Side-chain swaps in an antibody against PilZ

The binder covers a stretch of beta strands and adjoining loops on PilZ, a pilus assembly protein from Methylobacterium. This surface mixes hydrophobic side chains with acidic and basic ones and offers exposed backbone for hydrogen bonding.

Target sequence: MPADGEAALTTPTGRRNAFRFGVIRFDSEPVGLECLVWELTGDGAILEIEPHSIAPNLFRLESADLSLDRACRVTGREGRKLTVQFGG

Starting antibody Fv: VH: QVQLQQPGSELVRPGASVKLSCKASGYTSISFVFHWVKQRPGQGLEWIGNISTYTGKINYNEKFKRKATLTVDTSSNTAYMELSSLTSEDSAVYFCTVNFGLYWGQGTSVTVSS VL: DVVMTQTPLSLPVSLGDQASISCRSSQSLLLSFGENSLHWYLQKPGQSPKLLIYKADYFVSGVPDRFSGSGSGTDFTLKISRVEAEDLGVYFCSQDLKKTSTFGGGTKLEIK

Backbone model:
Amino acid sequence: MPADGEAALTTPTGRRNAFRFGVIRFDSEPVGLECLVWELTGDGAILEIEPHSIAPNLFRLESADLSLDRACRVTGREGRKLTVQFGG
Amino acid sequence: QVQLQQPGSELVRPGASVKLSCKASGYTSISFVFHWVKQRPGQGLEWIGNISTYTGKINYNEKFKRKATLTVDTSSNTAYMELSSLTSEDSAVYFCTVNFGLYWGQGTSVTVSS
Amino acid sequence: DVVMTQTPLSLPVSLGDQASISCRSSQSLLLSFGENSLHWYLQKPGQSPKLLIYKADYFVSGVPDRFSGSGSGTDFTLKISRVEAEDLGVYFCSQDLKKTSTFGGGTKLEIK
């Protein structure tokens, strides 16, 4: 039986607190692109961009809310979602 | 965090035009997709259109295609909406929002004096 | 042209009541990954709209756990298990399935 606690009432993969603001930055562009950070995996992230936005395959992901500043490579694209792997 | 600055009010005459602004701050050198939303007193929300400072692409609600013109100044991260041929139907609060609806301006109250 | 229909238009409640608000779209809002391009906002008097629920059942940080969102395709529901004073206001659903967006007509949650 699970103990009384956060595991029964709050899940790490629950729909609460599911996303945070992020910024995609490119070396070749003077401006960054807004995004949502949906999930941090062990070595990457799942991001969402606006429907008509285009992100390159290589970029830097920043998020103050997540204390994140990482180089990224896109490993998957589906709809508005980007799957990325952190570099370095 | 992103903050959107809009002027509080505009008083304009019927038949004139007004250009509303929405300035994003709190981050430098970030492109946004700015969305504009109309709300008449005591009424619901109407989406007017959006504009990307990254791609320059604009999408309008068909209802507003001949009323609103969306532009941006990427150097100041400011979006603009010009409303033309103003009538009393245009008296409303006009909001801007970015970042998938996470950040909203406080709205500009436009009053078209009859 | 996606039409969003909200019911009821007005929902009088007592504090502590359960509230349920419906949003129906004229087209399916289902996207890939099983997600729906349907969002919920709360607008309190004199304030800007505030996003509560993204893609039907994903909550913005800080939204209380008494809120729940459900539905898929064309029928969506927002529920509040125990209404508190801070929950009062007008709830709007919206869709952004393609390049444009539309709002539902709103549901005013108010004290009876």
């Amino acid at each position: 039986m699970p103990a009384d606690g956060e595991a029964a009432l709050t899940t790490p993969t629950g729909r609460r607190n599911a996303f945070r603001f992020g910024v995609i930055r490119f070396d070749s562009e003077p401006v960054g692109l807004e995004c949502l950070v949906w999930e941090l995996t062990g070595d990457g992230a799942i991001l969402e961009i606006e429907p008509h936005s285009i992100a390159p395959n290589l970029f830097r992901l920043e998020s103050a809310d997540l204390s994140l500043d990482r180089a990224c490579r896109v490993t998957g694209r589906e709809g508005r979602k980007l799957t990325v792997q952190f570099g370095g | 965090q992103v903050q959107l600055q809009q002027p509080g009010s505009e008083l304009v005459r019927p038949g004139a035009s007004v250009k509303l602004s929405c300035k994003a701050s709190g981050y430098t050198s970030i492109s946004f997709v700015f969305h504009w939303v109309k709300q008449r007193p005591g009424q619901g929300l109407e989406w007017i259109g959006n504009i990307s400072t990254y791609t320059g692409k604009i999408n309008y609600n068909e209802k507003f295609k001949r009323k609103a013109t969306l532009t941006v100044d990427t150097s100041s991260n400011t979006a603009y909406m010009e409303l033309s041929s103003l009538t009393s139907e245009d008296s409303a609060v006009y909001f801007c929002t970015v970042n998938f609806g996470l950040y909203w301006g406080q709205g500009t109250s436009v009053t078209v004096s009859s | 042209d996606v039409v969003m229909t909200q019911t009821p238009l007005s929902l009088p409640v007592s504090l502590g009541d359960q509230a349920s608000i419906s949003c129906r779209s004229s087209q399916s809002l289902l996207l890939s990954f099983g997600e729906n391009s349907l969002h919920w906002y709360l607008q309190k008097p004199g304030q800007s709209p505030k996003l509560l629920i993204y893609k039907a059942d994903y909550f913005v940080s800080g939204v209380p756990d008494r809120f729940s969102g459900s539905g898929s395709g064309t029928d969506f529901t927002l529920k509040i298990s125990r209404v508190e004073a801070e929950d009062l206001g007008v709830y709007f659903c919206s869709q952004d399935l393609k390049k444009t967006s539309t709002f539902g007509g709103g549901t005013k949650l108010e004290i009876k």

Heavy-chain residues carry the prefix H:, light-chain residues L:, and target residues none. Numbering is sequential along each chain. All structures and changes in binding here come from computation, not experiment. Each mutant is compared with the working design, the best one so far, which at first is the starting Fv.

What does H:I30L + H:Y103F + L:L97N do?

Prediction: The modelled interface deteriorates. In CDR-H1, H:Ile30 rests against Val23, whereas leucine loses that contact and only grazes Gly32. Neither of the other new side chains holds a steady target contact. The lost hydrophobic fit may matter, but the swaps are not tested separately.

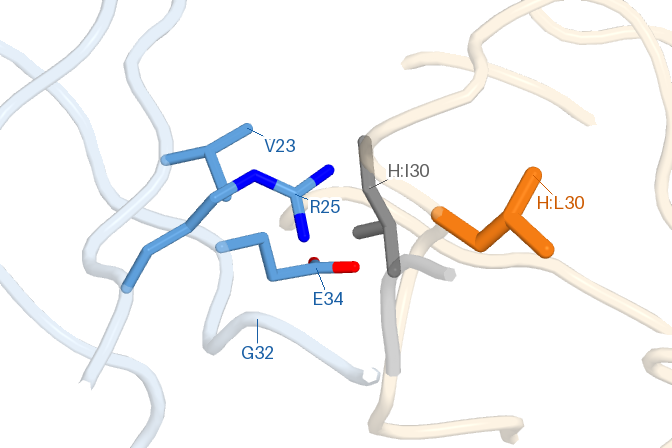
H:I30L near Val23 and Gly32, with the old side chain gray, the new one orange and the target's residues blue. These views use one predicted model apiece and draw its polar contacts as dashes; only those that persist from model to model count as bonds in the text.

How does H:Y54F fare?

Prediction: Affinity is much higher, and this mutant becomes the working design. Both rings at this CDR-H2 position lie against Phe26, Glu29 and Leu33. The tyrosine hydroxyl has no hydrogen bond to the target, so removing it may spare the cost of burying a polar group on a largely hydrophobic patch. Elsewhere, H:Phe32 gains contact with Phe21.

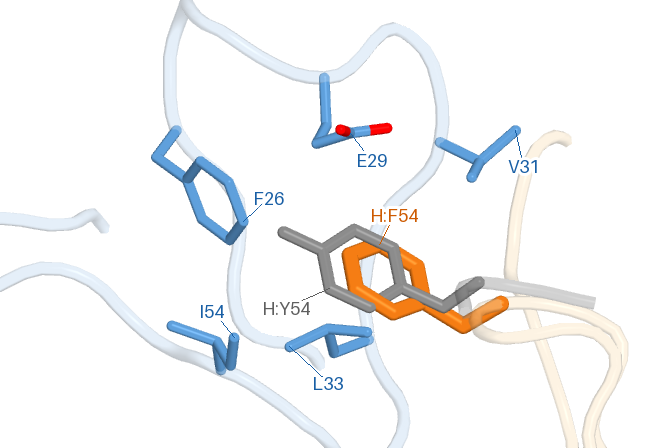
H:Y54F with Phe26, Glu29 and Leu33.

What follows from H:V98K + L:Y58L?

Prediction: The pair is strongly deleterious. H:Val98 in CDR-H3 only brushes Glu34, while L:Tyr58 in CDR-L2 lies against Arg16, Phe19 and Trp38. The mutant has no reliable modelled placement on the target, so its contacts cannot be read. Losing the ring or accommodating a long, charged lysine could each be responsible.

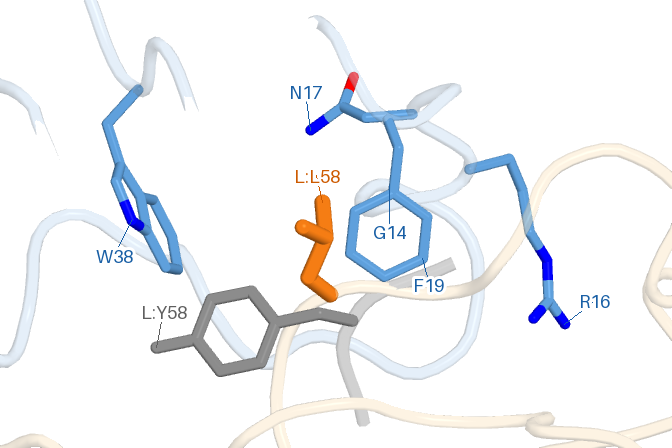
L:Y58L with Arg16, Phe19 and Trp38.

What is the effect of H:S29K + H:N99A?

Prediction: The modelled interface improves, and both swaps enter the working design. H:Lys29 keeps the serine's backbone hydrogen bonds to Arg25 and Gly32 and adds contact with Val31, probably through its long aliphatic stem. In CDR-H3, H:Ala99 gives up the asparagine's side-chain bonds to Glu34 and Cys35 but retains the Phe21 contact and the backbone bond to Glu34. Either swap could supply the gain.

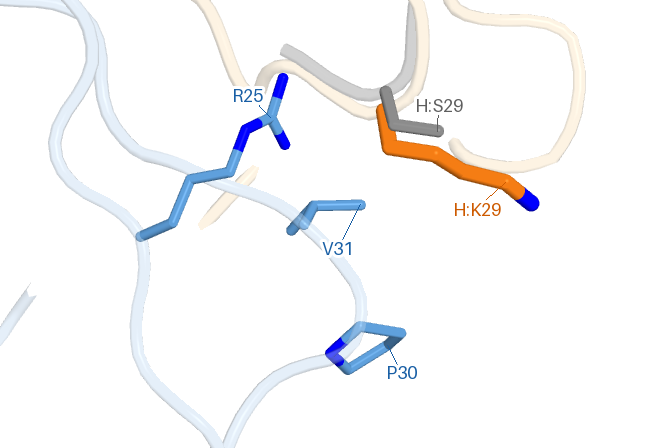
H:S29K with Arg25, Pro30 and Val31.

What happens with H:F100M + L:F59L?

Prediction: This mutant binds more weakly. H:Phe100 in CDR-H3 spans Glu34 to Leu36 and Glu48 to Glu50, and methionine covers all of this except Glu34. In CDR-L2, L:Leu59 keeps the backbone bond to Arg15 but loses the phenylalanine's packing against Arg15 and Arg16. Both swaps remove a flat ring, so the cost could lie with either.

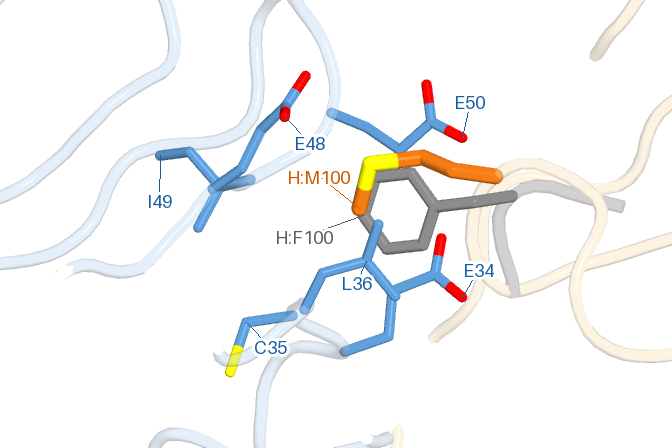
H:F100M with Glu34, Leu36, Glu48 and Glu50.

How does binding respond to H:I30R + H:S31T + H:Y103H?

Prediction: Affinity is far lower. H:Arg30 trades the Val23 contact for a salt bridge with Glu34, H:Thr31 adds contact with Val31, and H:His103 loses the tyrosine's contact with Phe21. Nearby, H:Lys29 lets go of Arg25 and Val31, and H:Phe32 of Phe21. The new salt bridge apparently cannot make up for a disturbed CDR-H1 and lost hydrophobic packing.

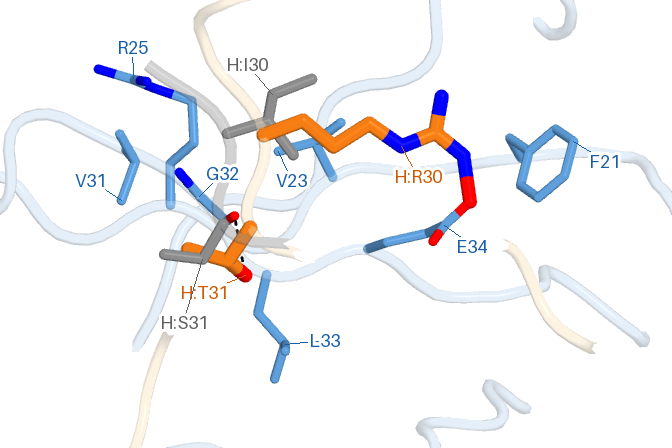
H:I30R + H:S31T with Val23, Val31, Gly32 and Glu34.

What comes of H:F32H + L:F59L + L:K99R?

Prediction: The combination is neutral, and the working design stays. H:His32 preserves the packing on Phe21 and Glu34 and adds a hydrogen bond to Glu34. L:Leu59 here keeps contact with both Arg15 and Arg16, while L:Arg99 in CDR-L3 hydrogen-bonds to His52 where lysine leaned on it. Small gains and losses may cancel.

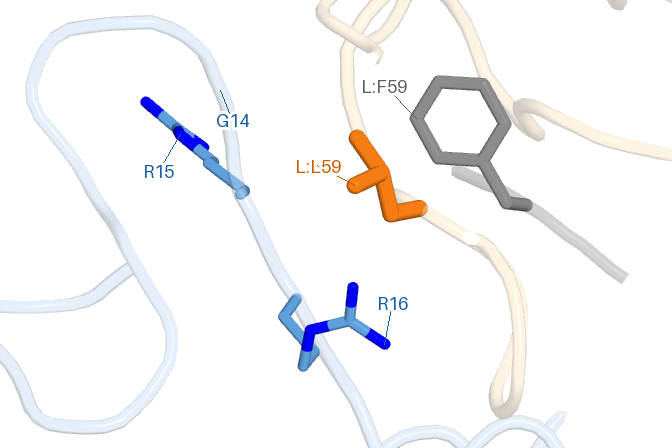
L:F59L with Gly14, Arg15 and Arg16.

What does H:S31R + H:A99L + L:F59N do to the complex?

Prediction: The modelled interface deteriorates sharply, with no dependable bound arrangement. The replaced residues all make backbone hydrogen bonds: H:Ser31 to Gly32, H:Ala99 to Glu34 and L:Phe59 to Arg15. Larger side chains at the heavy-chain sites could crowd this close approach, and asparagine removes the ring beside the arginines, but the cause cannot be assigned.

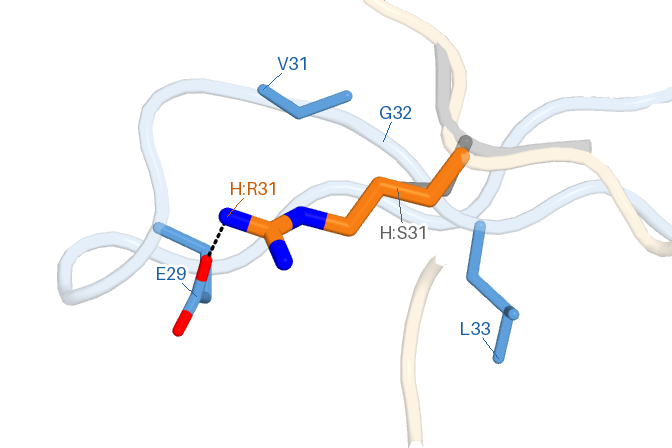
H:S31R with Glu29, Val31, Gly32 and Leu33.

How does H:A99L + L:L97R compare?

Prediction: It binds much more weakly. H:Leu99 keeps the alanine's contacts and adds packing on Glu34, but H:Phe32 loses Phe21. In CDR-L3, L:Arg97 loses the leucine's backbone bond to Arg80, possibly through charge repulsion. Both mutants carrying H:Leu99 fare badly, which hints at limited room, although each has other swaps.

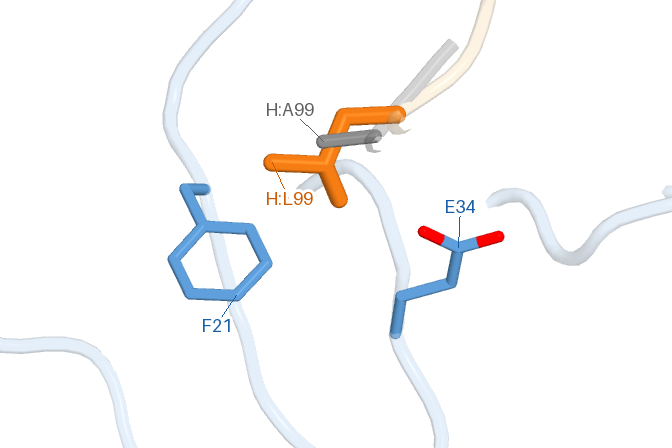
H:A99L with Phe21 and Glu34.

What is the result of H:F100V + L:F33E?

Prediction: Affinity is about the same, so neither swap is kept. H:Val100 retains only Leu36 from the phenylalanine's broad footprint. In CDR-L1, L:Phe33 lies against Glu78 and Lys81, whereas glutamate merely skims Glu78. H:Ser52 gains a hydrogen bond to Glu50 and H:Leu102 reaches Phe19, but the contacts do not readily explain why so much lost packing is tolerated.

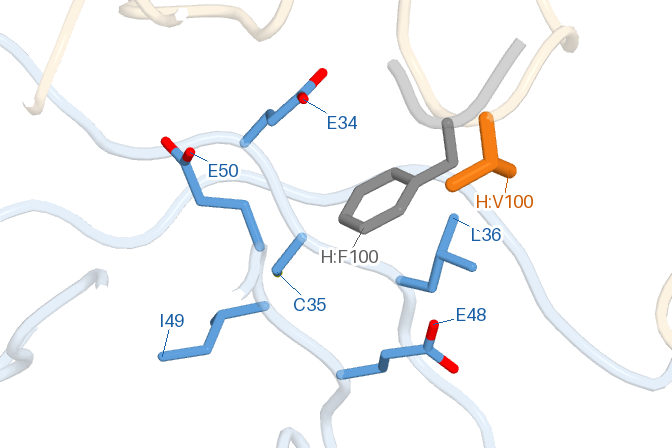
H:F100V with Glu34, Leu36, Glu48 and Glu50.

What does L:F59L do alone?

Prediction: The swap is deleterious. Leucine keeps the backbone bond to Arg15 and the contact with Arg16 but no longer packs against Arg15. A flat ring probably suits these long arginine side chains better. This cost could account for the decline with H:F100M + L:F59L, and may be offset by the other swaps in H:F32H + L:F59L + L:K99R.

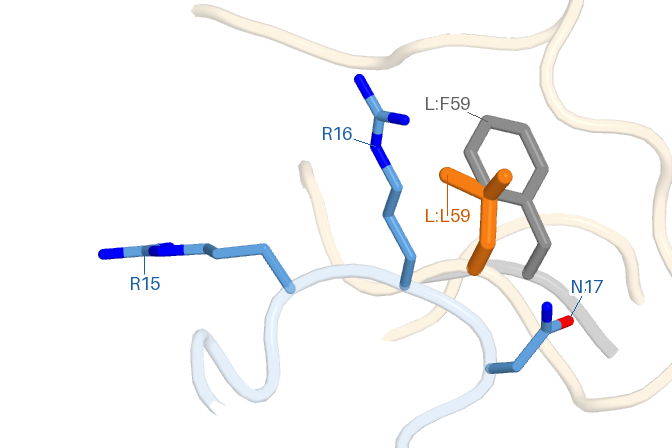
L:F59L with Arg15, Arg16 and Asn17.

What happens with H:F32S + L:F59Y?

Prediction: Affinity is lower. H:Ser32 loses the ring's contact with Phe21 and scarcely reaches Glu34. L:Tyr59 keeps the phenylalanine's contacts and adds a backbone bond to Ala18. The missing ring in CDR-H1 is the likelier cause, especially as H:Tyr103 also leaves Phe21.

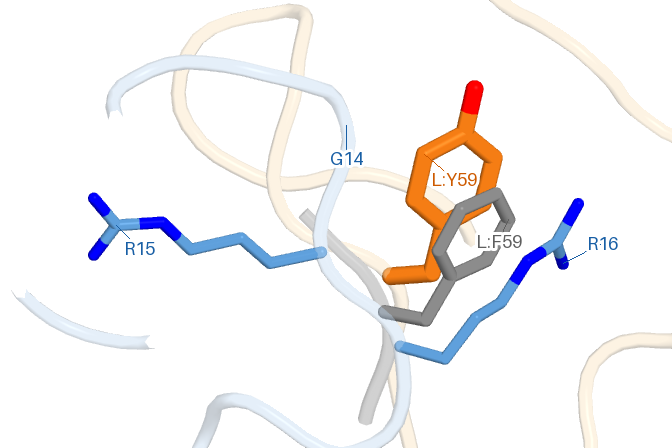
L:F59Y with Gly14, Arg15 and Arg16.

How does H:I30V + H:S31G + L:K99Y fare?

Prediction: The combination is beneficial and becomes the working design. H:Val30 keeps the Val23 contact, H:Gly31 keeps the backbone pairing with Gly32, and L:Tyr99 covers Pro51 as well as the His52 that lysine touched. H:Tyr27 also gains Val23 and a hydrogen bond to the Ala64 backbone, and H:Phe54 reaches Val31. Smaller side chains may let CDR-H1 settle closer while the new ring adds surface, but the credit cannot be divided.

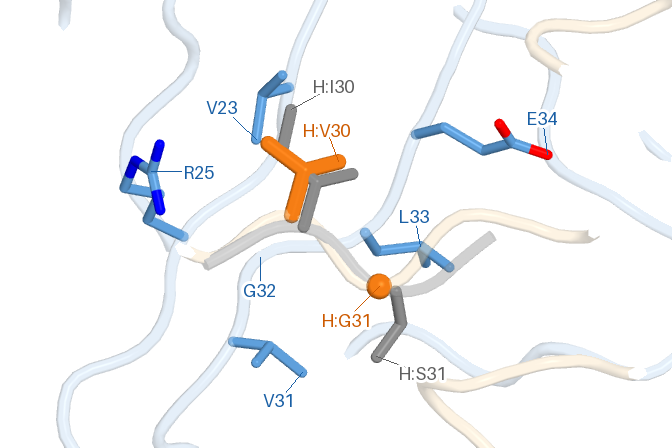
H:I30V + H:S31G with Val23, Val31 and Gly32.

What is the effect of H:F100N + L:Y58W?

Prediction: The mutant binds more weakly. H:Asn100 touches only Leu36, placing a polar amide on a hydrophobic side chain. L:Trp58 keeps Trp38 and picks up Arg16, but loses the tyrosine's hydrogen bond to Arg15 and its packing on Arg15, Ala18 and Phe19. Since valine shrinks the H:100 footprint just as much in a neutral mutant, polarity or the tryptophan is the more plausible cause.

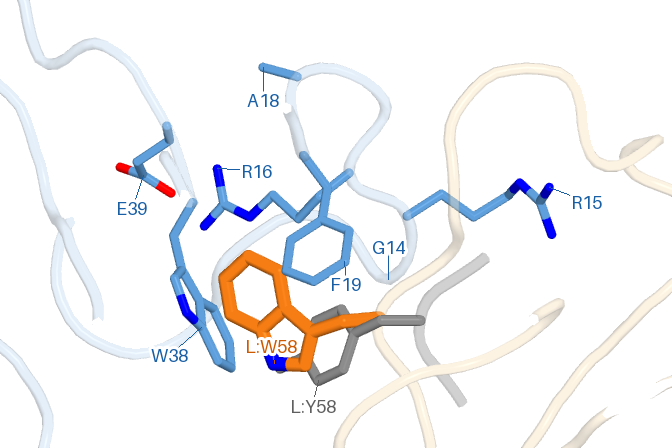
L:Y58W with Arg15, Arg16, Ala18, Phe19 and Trp38.

What follows from H:F100M + L:F33D + L:D96S?

Prediction: The modelled interface deteriorates. H:Met100 retains Leu36, Ile49 and Glu50 but loses Glu34, Cys35 and Glu48. L:Asp33 loses Lys81 and sits against the like-charged Glu78. In CDR-L3, L:Ser96 keeps the backbone bond to Arg80 but cannot form the aspartate's salt bridge. That lost charge pair is a reasonable suspect, though no mutant isolates it.

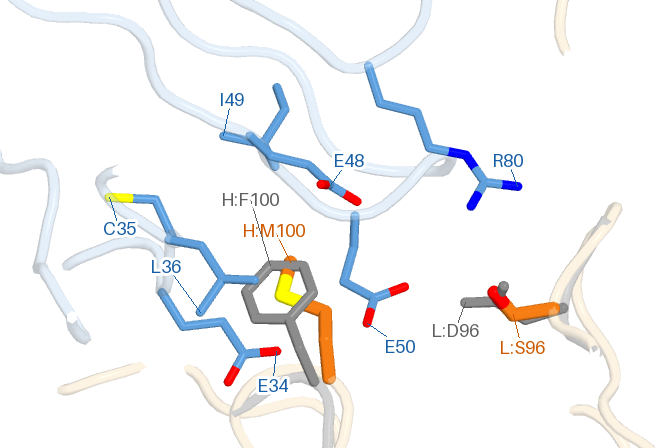
H:F100M + L:D96S with Leu36, Ile49, Glu50 and Arg80.

The best design overall carries H:S29K + H:I30V + H:S31G + H:Y54F + H:N99A + L:K99Y. It is predicted to bind far more tightly than the starting Fv, with a confidently modelled interface.

Final sequence: VH: QVQLQQPGSELVRPGASVKLSCKASGYTKVGFVFHWVKQRPGQGLEWIGNISTFTGKINYNEKFKRKATLTVDTSSNTAYMELSSLTSEDSAVYFCTVAFGLYWGQGTSVTVSS VL: DVVMTQTPLSLPVSLGDQASISCRSSQSLLLSFGENSLHWYLQKPGQSPKLLIYKADYFVSGVPDRFSGSGSGTDFTLKISRVEAEDLGVYFCSQDLKYTSTFGGGTKLEIK

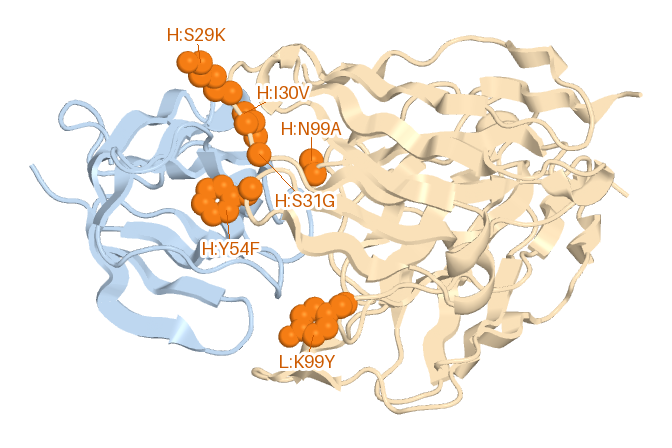
The whole final complex, with the target pale blue, the binder pale orange and the side chains that differ from the start as orange spheres.

For this target, the predictions favor heavy-chain loops that hydrogen-bond through their backbone to Arg25, Gly32 and Glu34. They favor a compact, beta-branched residue at H:30 against Val23, small residues at H:31 and H:99, and a ring at H:32 against Phe21. Lysine at H:29 suits Val31, and tyrosine at L:99 suits Pro51 and His52. Most of these preferences rest on combined swaps.

The clearest predicted preferences, each tested alone, are phenylalanine over tyrosine at H:54, beside Phe26 and Leu33, and phenylalanine over leucine at L:59, beside Arg15 and Arg16. The models also support keeping L:Tyr58 against Phe19 and Trp38, and L:Asp96 paired with Arg80. H:Phe100 gives broad coverage around Leu36, although valine is tolerated in one combination.

The predictions argue against bulk at H:31 or H:99, arginine at H:30 or L:97, and removing the rings at H:32, L:58 or L:59. An added salt bridge or hydrogen bond is not enough by itself when the hydrophobic packing around it is lost.